Student: What is the starting design, and how does it sit on its target?

The target is the CRISPR-associated endonuclease Cas2 from Achromobacter: MAHYFIAYDLTNASQERYQELEDLIESLGTSVHLQYSVFYLRSNMELKALRDTIGTKINKNEKLMVIDAKNCIGKGHGNDWDTLLAVWKRP

The binder is a 117-residue nanobody: EVQLVESGGGLVQPGGSLRLSCAASGGTSSSNVMGWFRQAPGKEREFVAAIFLRFGVTAYADSVKGRFTISADNSKNTAYLQMNSLKPEDTAVYYCAKDIRPDQADWGQGTLVTVSS

The predicted pose of the binder on its target:
């Protein structure tokens, strides 16, 4: 299982479109919504597969980044960071 | 509790094709996600393909893209994996999963696929 961070920028997107994207990301593994457009995700899927899957919901002039992470440090996330660490440490 | 039964595995020569099936039973709660994973001897289980019915999306591991096709038949509560242009490195036990999230997945018993001359 690998550790990912997913960051995106949508343009003029409705609240419903944000919610659909968030729900898709949550379906790909165990996730934590860290910031407005940033997720932590632990998943069995490969990096390229994640980019391609999420990318089906990203329009031409919008942005998506998927990062395969070996370590991470954060500030200001409170309980969400504790949840991330708990998921990160799972076998 | 959902039970998953894989079928369609077997012995096939390189370049051949197989179609795997995964029948779900014993539950009324539907997952919008069905997936296939595989495990070769001495290796960890790896992602192969998933279908995300709610979102109209399919996903594939890079090693099988263009050769394998995942599909579903909701009337039969069944997912399929069409495997074409098979290679010896595709030899593995193939597992169906309902939901691919690590702490939520239900797994089948597996079906063996052997690609050999």
């Amino acid at each position: 299982m690998a550790h990912y961070f997913i960051a995106y920028d949508l343009t003029n997107a409705s609240q419903e479109r944000y919610q659909e994207l968030e729900d898709l990301i949550e379906s790909l593994g165990t996730s934590v919504h860290l910031q407005y457009s940033v997720f932590y995700l632990r998943s069995n899927m490969e990096l390229k597969a994640l980019r391609d899957t999420i990318g089906t919901k990203i329009n031409k002039n919008e942005k998506l980044m998927v990062i395969d992470a070996k370590n991470c440090i954060g500030k200001g996330h409170g309980n969400d960071w504790d949840t991330l660490l708990a998921v990160w440490k799972r076998p | 509790e959902v039970q998953l039964v894989e079928s369609g595995g077997g012995l096939v020569q390189p370049g051949g094709s197989l179609r795997l099936s995964c029948a779900a039973s014993g539950g009324t709660s539907s997952s919008n996600v069905m997936g296939w994973f595989r495990q070769a001897p001495g290796k960890e289980r790896e992602f192969v393909a998933a279908i995300f019915l709610r979102f109209g999306v399919t996903a594939y591991a890079d090693s099988v893209k263009g050769r394998f096709t995942i599909s579903a038949d909701n009337s039969k509560n069944t997912a399929y994996l069409q495997m074409n242009s098979l290679k010896p490195e595709d030899t593995a036990v193939y597992y169906c999963a309902k939901d691919i999230r690590p702490d939520q997945a239900d797994w089948g018993q597996g079906t063996l696929v052997t690609v050999s001359s």

Tutor: All the structures and binding effects here are computed, not measured. Numbering runs sequentially along each chain and follows no antibody scheme.

The nanobody lies against a largely helical surface. In CDR2, Phe52 rests on target Leu28, Met45 and Thr53, Arg54 pairs with target Asp23, and Phe55 and Val57 also lie on the helices. In CDR3, Ile100 meets target Met45, Arg101 and Pro102 sit by target Gly29, and Asp103 pairs with target Arg90. From the framework, Phe37 and Phe47 touch target Asn44 and Met45 respectively, while Asp62 and Lys65 form salt bridges with target Lys48 and Asp52.

Each trial is built on and compared with the best design so far, the reference.

Student: The first trial combines p.Arg54Ile and p.Phe55Ala. Arg54 bridges to target Asp23, while Phe55 lies against target Glu20, Asp23 and Leu24 and has a backbone hydrogen bond to target Lys57. Explain what these substitutions do to binding.

Tutor: They greatly impair predicted binding, and no reliable pose emerges. Losing a charge pair and a broad aromatic surface probably removes much of CDR2's grip, though the two effects can't be separated.

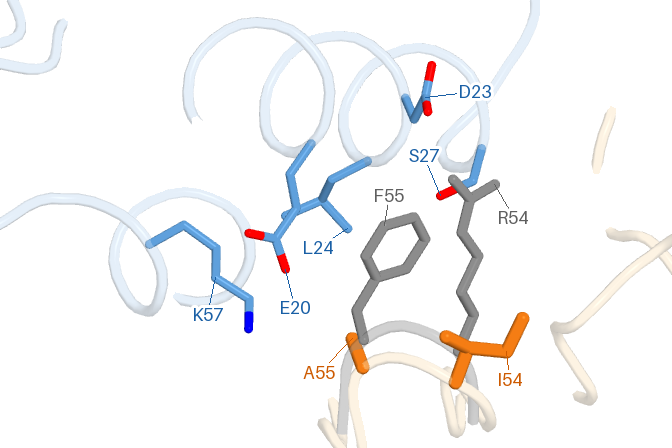
Binder p.Arg54Ile and p.Phe55Ala are laid onto the reference pose, old side chains gray and new ones orange, with target Glu20, Asp23, Leu24, Ser27 and Lys57 in blue. Only one of the repeated predictions is pictured each time, with dashes for its possible hydrogen bonds; the discussion ignores those that don't recur across predictions.

Student: Next come p.Val33Thr in CDR1 and p.Gln104Leu in CDR3, where neither original residue steadily touches the target. Is binding impaired?

Tutor: Not at all; it's predicted to be enhanced, and both substitutions enter the reference. The new residues make no steady contact either. Elsewhere, binder Phe47 gains target Asn44, and binder Phe52 gains target Ser27. Binder Asp62 replaces binder Glu46 as the like charge near target Glu46, and loses its salt bridge to target Lys48. These mixed changes don't clearly explain the gain, which may come indirectly from loop shape.

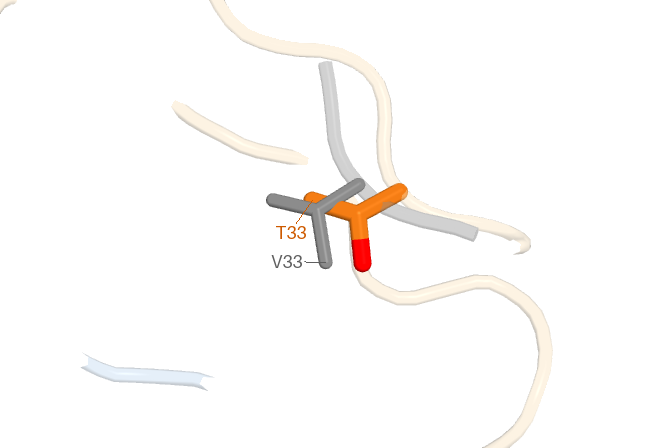
Binder p.Val33Thr is shown, with no target residue close enough to draw.

Student: Take p.Arg54Tyr with p.Val57Ala, where the arginine pairs with target Asp23 and the valine rests on target Thr53 and Thr56. Which binds more tightly, this variant or the reference?

Tutor: The reference does, by a wide predicted margin. The variant can't be placed with confidence. Tyrosine lacks the positive charge and alanine covers less of the threonines, so either could contribute.

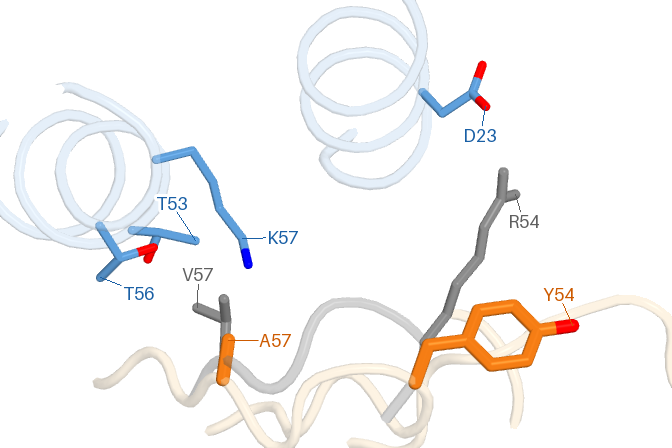
Binder p.Arg54Tyr and p.Val57Ala are overlaid on the reference pose beside target Asp23, Thr53, Thr56 and Lys57.

Student: Explain what p.Val57Phe does alone, at that same contact with target Thr53 and Thr56.

Tutor: It severely impairs modelled binding and leaves the pose uncertain. The space against this helix probably suits a compact side chain and can't accommodate a ring.

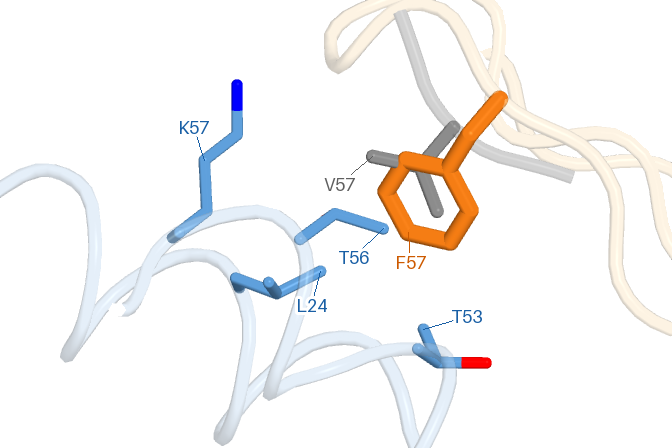
Binder p.Val57Phe appears with target Leu24, Thr53, Thr56 and Lys57.

Student: Binder Phe55 covers target Glu20, Asp23 and Leu24, and binder Arg101 lies against target Ser27 and Gly29. Is binding impaired by p.Phe55Pro with p.Arg101Ala?

Tutor: Yes, heavily, according to the prediction, which finds no dependable arrangement. Both loops lose a large side chain, and proline may also distort the backbone that bonds to target Lys57. Neither substitution can be singled out.

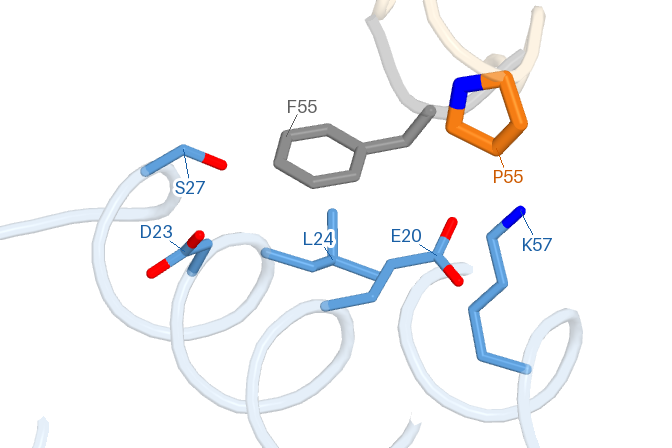
Binder p.Phe55Pro is laid onto the reference pose near target Glu20, Asp23, Leu24, Ser27 and Lys57.

Student: Binder Phe52 now sits on target Ser27 and Leu28, and binder Arg54 still pairs with target Asp23. Compare p.Phe52Thr plus p.Arg54Lys with the reference: which binds more tightly?

Tutor: The reference is expected to, by far. The variant has no trustworthy pose. Lysine keeps the charge, so the likely costs are the missing ring, the different reach of the charged group, or both.

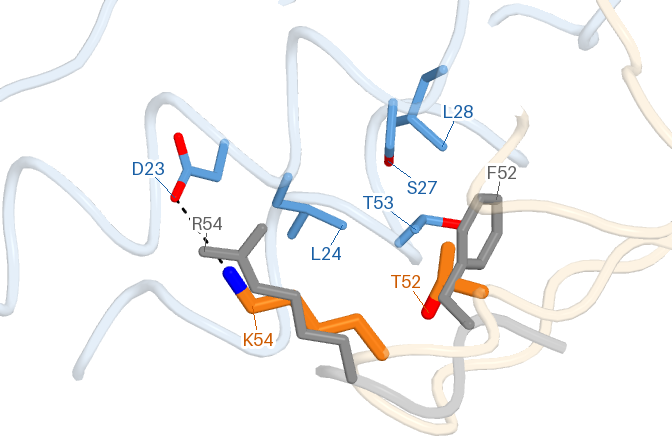
Binder p.Phe52Thr and p.Arg54Lys appear with target Asp23, Leu24, Ser27, Leu28 and Thr53.

Student: Explain what p.Phe52His does, putting a different ring in place of the one on target Ser27 and Leu28.

Tutor: It sharply weakens predicted binding, with no settled pose to inspect. Histidine is smaller and more polar than phenylalanine, which probably makes it a poor partner for the target's leucine.

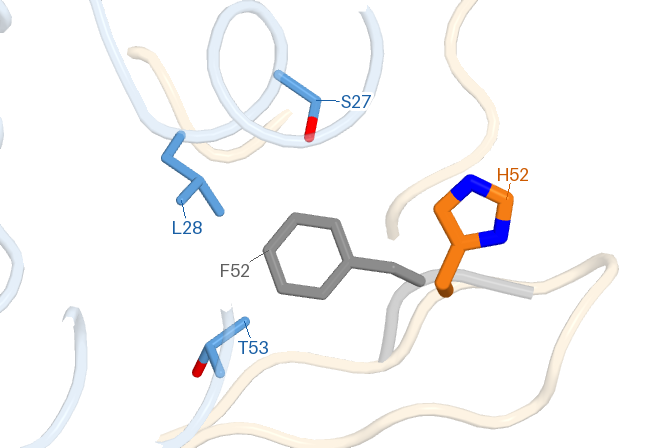
Binder p.Phe52His is superposed on the reference pose with target Ser27, Leu28 and Thr53.

Student: Is binding impaired by p.Arg54Tyr alone, at the salt bridge to target Asp23?

Tutor: Yes, greatly in the model, and the placement becomes unreliable. This substitution is therefore damaging even with binder Val57 intact. Tyrosine can donate a hydrogen bond, but that presumably can't replace arginine's attraction to the carboxylate.

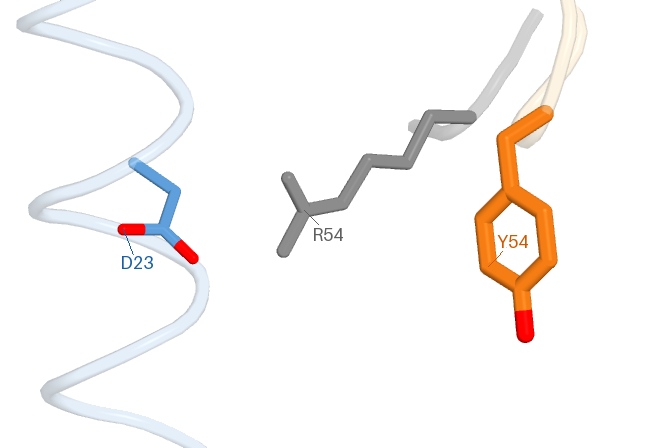
Binder p.Arg54Tyr is overlaid on the reference pose beside target Asp23.

Student: With p.Phe52Tyr, the ring on target Ser27 and Leu28 gains a hydroxyl. Which binds more tightly, variant or reference?

Tutor: The reference, by a large computed margin. No convincing pose is found for the variant. The hydroxyl may lack room, or be buried without a hydrogen-bond partner; being aromatic is apparently not enough.

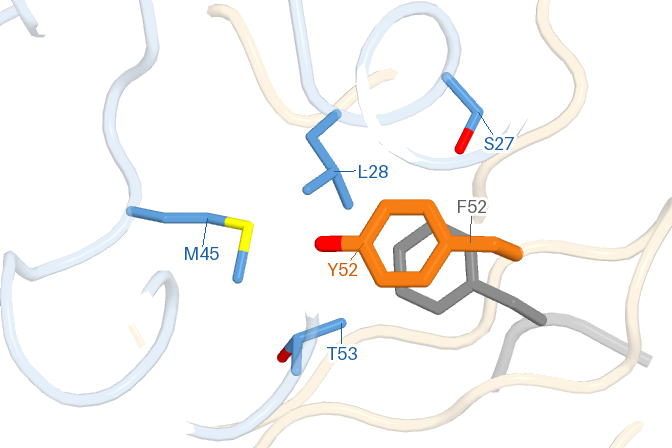
Binder p.Phe52Tyr is shown with target Ser27, Leu28, Met45 and Thr53.

Student: Explain what p.Phe52Asn and p.Phe55Leu do together. The first ring touches target Ser27 and Leu28, the second target Glu20, Asp23 and Leu24.

Tutor: They strongly impair predicted binding, leaving the new contacts unresolved. Asparagine brings a polar amide to a partly hydrophobic patch, and leucine offers less surface than the ring. Both may matter, but this trial can't apportion the loss.

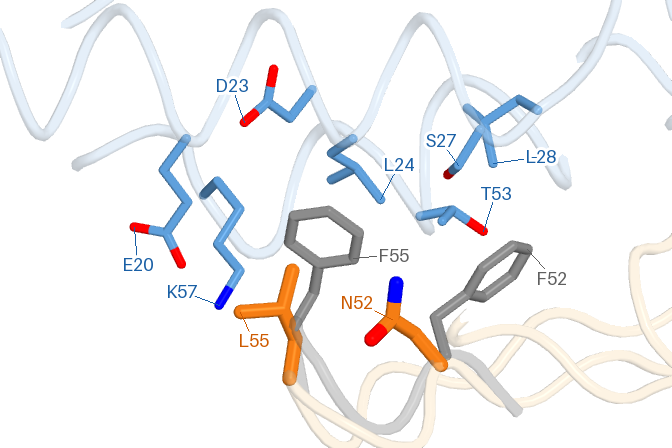
Binder p.Phe52Asn and p.Phe55Leu are laid onto the reference pose among target Glu20, Asp23, Leu24, Ser27, Leu28, Thr53 and Lys57.

Student: In CDR3, Asp103 forms a salt bridge with target Arg90. Is binding impaired by p.Asp103Gln?

Tutor: Yes, it's predicted to be impaired, though less drastically. Gln103 only grazes target Arg90, and the salt bridge is gone. A neutral amide seems a weak stand-in for the negative charge.

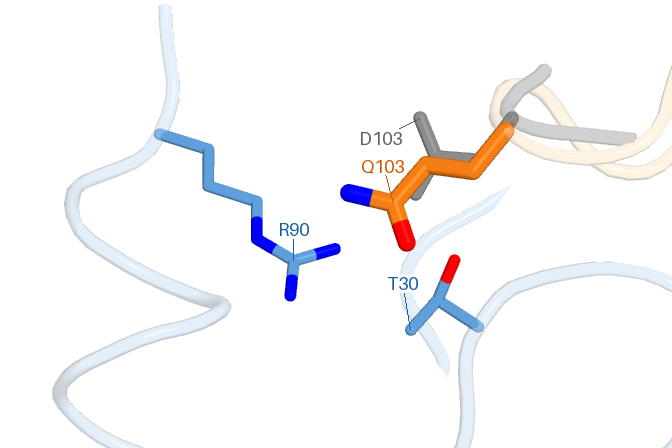
Binder p.Asp103Gln appears with target Thr30 and Arg90.

Student: Compare p.Phe52Ile, again at the contact with target Ser27 and Leu28, with the reference. Which holds the target more tightly?

Tutor: The reference does, by far, in the prediction. The variant finds no clear seat. Isoleucine is hydrophobic, so shape probably matters too: it branches next to the backbone and lacks the ring's reach.

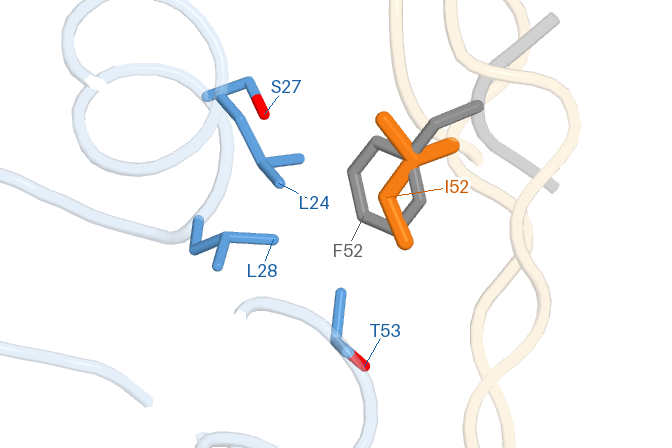
Binder p.Phe52Ile is shown with target Leu24, Ser27, Leu28 and Thr53.

Student: Binder Ile100 rests against target Leu28 and Met45 in the reference. Explain what p.Ile100Phe does to binding.

Tutor: It greatly reduces expected binding, and the pose is left in doubt. Those nonpolar neighbours suit a hydrophobic residue, but a rigid ring may be too bulky to fit against them.

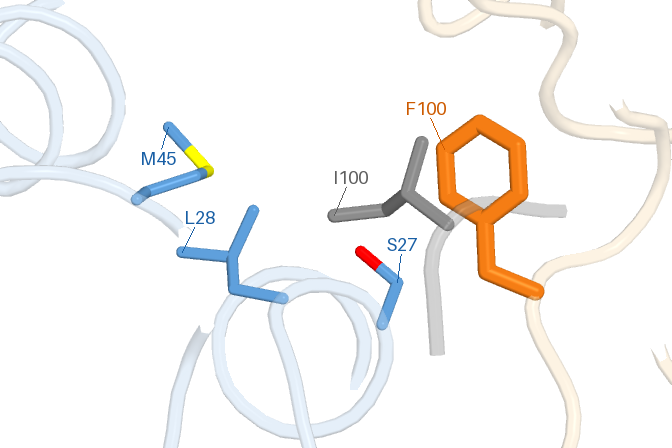
Binder p.Ile100Phe is superposed on the reference pose near target Ser27, Leu28 and Met45.

Student: Is binding impaired by p.Phe52Leu with p.Arg54Lys, replacing the ring on target Ser27 and Leu28 and the partner of target Asp23?

Tutor: Yes, modelled binding is plainly weaker, but a pose survives. Leu52 just brushes target Leu24, Ser27 and Leu28, Lys54 hardly reaches target Asp23, and binder Phe47 loses target Asn44. The earlier threonine variant also carries Lys54 and fares far worse than this same reference, so leucine seems the closer imitation of phenylalanine.

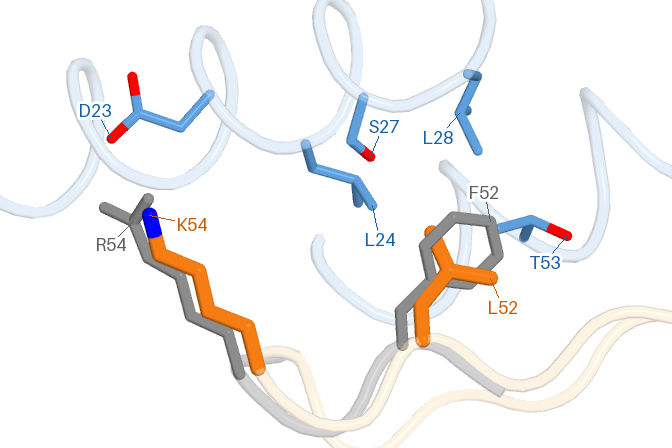
Binder p.Phe52Leu and p.Arg54Lys appear with target Asp23, Leu24, Ser27, Leu28 and Thr53.

Student: Now p.Arg54Asn changes the partner of target Asp23, and p.Ile100Val shortens the side chain on target Leu28 and Met45. Does this variant or the reference bind more tightly?

Tutor: The reference is predicted to bind much more tightly. The variant's position is uncertain. Lost charge and reduced hydrophobic packing are both plausible causes, and this pair doesn't distinguish them.

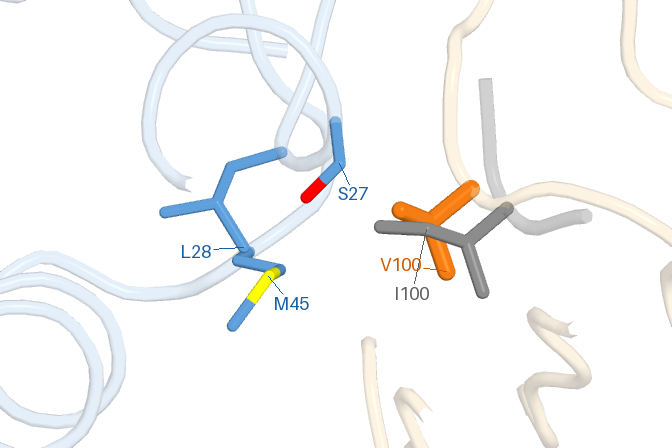
Binder p.Ile100Val, one substitution of the pair, is shown with target Ser27, Leu28 and Met45.

Student: Then explain what p.Ile100Val does by itself, at that contact with target Leu28 and Met45.

Tutor: It severely impairs computed binding, again without a credible pose, although valine is only one carbon smaller. Since phenylalanine also fares badly here, the site appears to need a close match in size and shape.

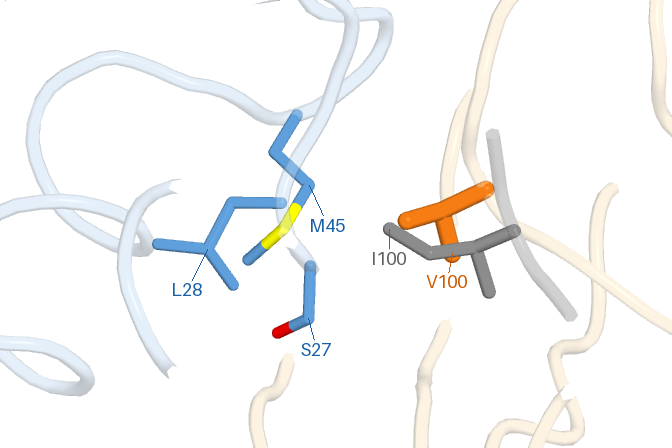
Binder p.Ile100Val alone appears with target Ser27, Leu28 and Met45.

Student: In CDR2, Thr58 only skims target Thr53. Is binding impaired by p.Thr58Asn?

Tutor: No, predicted binding is enhanced, and this variant becomes the reference. Asn58 still makes only glancing contact with target Thr53, but binder Ile100 gains a backbone hydrogen bond to target Asn44. That suggests an indirect benefit, perhaps a small adjustment in how the loops sit.

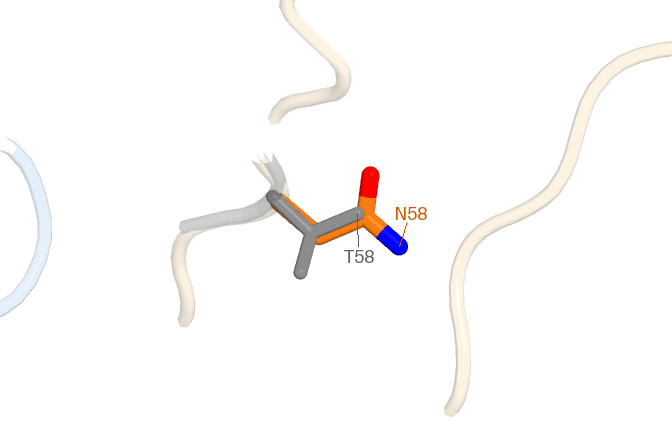
Binder p.Thr58Asn is shown, with no target residue near enough to include.

Student: Binder Leu53 has no steady target contact, and binder Asn58 skims target Thr53. Compare p.Leu53Arg plus the reversal p.Asn58Thr with the reference: which binds more tightly?

Tutor: The reference, by a wide modelled margin. The variant yields no reliable complex. The reversal presumably gives back the earlier gain, and arginine may disturb the loop between binder Phe52 and Arg54, but the contacts don't explain so large a drop.

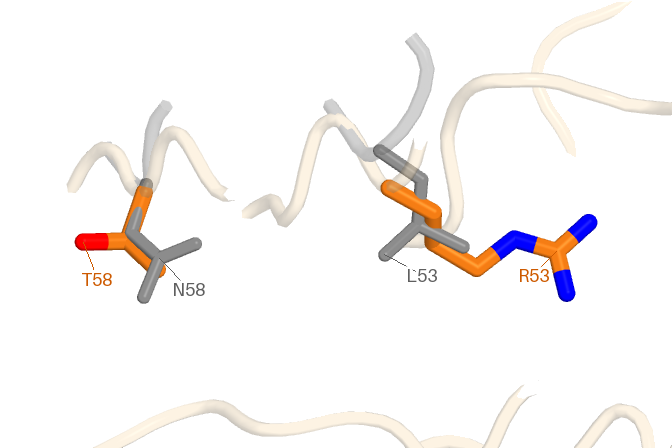
Binder p.Leu53Arg and p.Asn58Thr are laid onto the reference pose, with no target residue close enough to draw.

Student: Explain what p.Phe55Leu does alone. The phenylalanine covers target Glu20, Asp23 and Leu24, with a backbone hydrogen bond to target Lys57.

Tutor: It impairs predicted binding. Leu55 keeps that bond and still meets target Asp23 and Leu24, but loses target Glu20. Binder Val57 trades target Thr53 for Leu24, binder Arg54 packs less against target Asp23, and binder Ile100 loses its bond to target Asn44. Binder Asp62 also nears the like-charged target Asp52. The smaller side chain seems to let the wider interface shift.

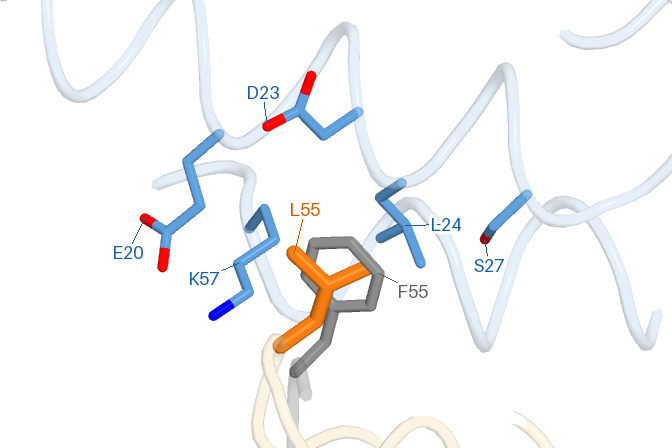
Binder p.Phe55Leu appears with target Glu20, Asp23, Leu24, Ser27 and Lys57.

Student: Which design comes out best overall?

Tutor: The one carrying p.Val33Thr, p.Thr58Asn and p.Gln104Leu. It is predicted to bind far better than the start, with moderate confidence in its modelled interface.

Its sequence is: EVQLVESGGGLVQPGGSLRLSCAASGGTSSSNTMGWFRQAPGKEREFVAAIFLRFGVNAYADSVKGRFTISADNSKNTAYLQMNSLKPEDTAVYYCAKDIRPDLADWGQGTLVTVSS

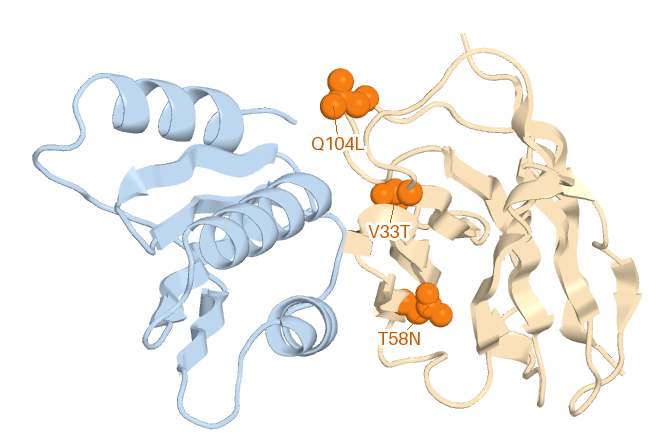
The whole final complex shows the target in pale blue and the binder in pale orange, with side chains that differ from the start as orange spheres.

Student: So what does this target want from a binder?

Tutor: The predictions favor closely fitted hydrophobic side chains: binder Phe52 on target Ser27 and Leu28, Phe55 on target Glu20, Asp23 and Leu24, a compact Val57 on target Thr53 and Thr56, and Ile100 on target Leu28 and Met45. Around these they favor complementary charges, with binder Arg54 facing target Asp23 and binder Asp103 facing target Arg90. Framework Phe37, Phe47, Asp62 and Lys65 also make contact, though no trial tests them.

They disfavor replacing either CDR2 phenylalanine, even with something similar, putting a ring at binder position 57, resizing position 100, or neutralizing position 54 or 103. The predicted gains come from residues with little or no direct contact: binder Thr33 and Leu104 as a pair, and Asn58. Such positions aren't automatically safe, as the pair containing p.Leu53Arg shows, but the predictions favor exploring them while keeping the central contacts intact.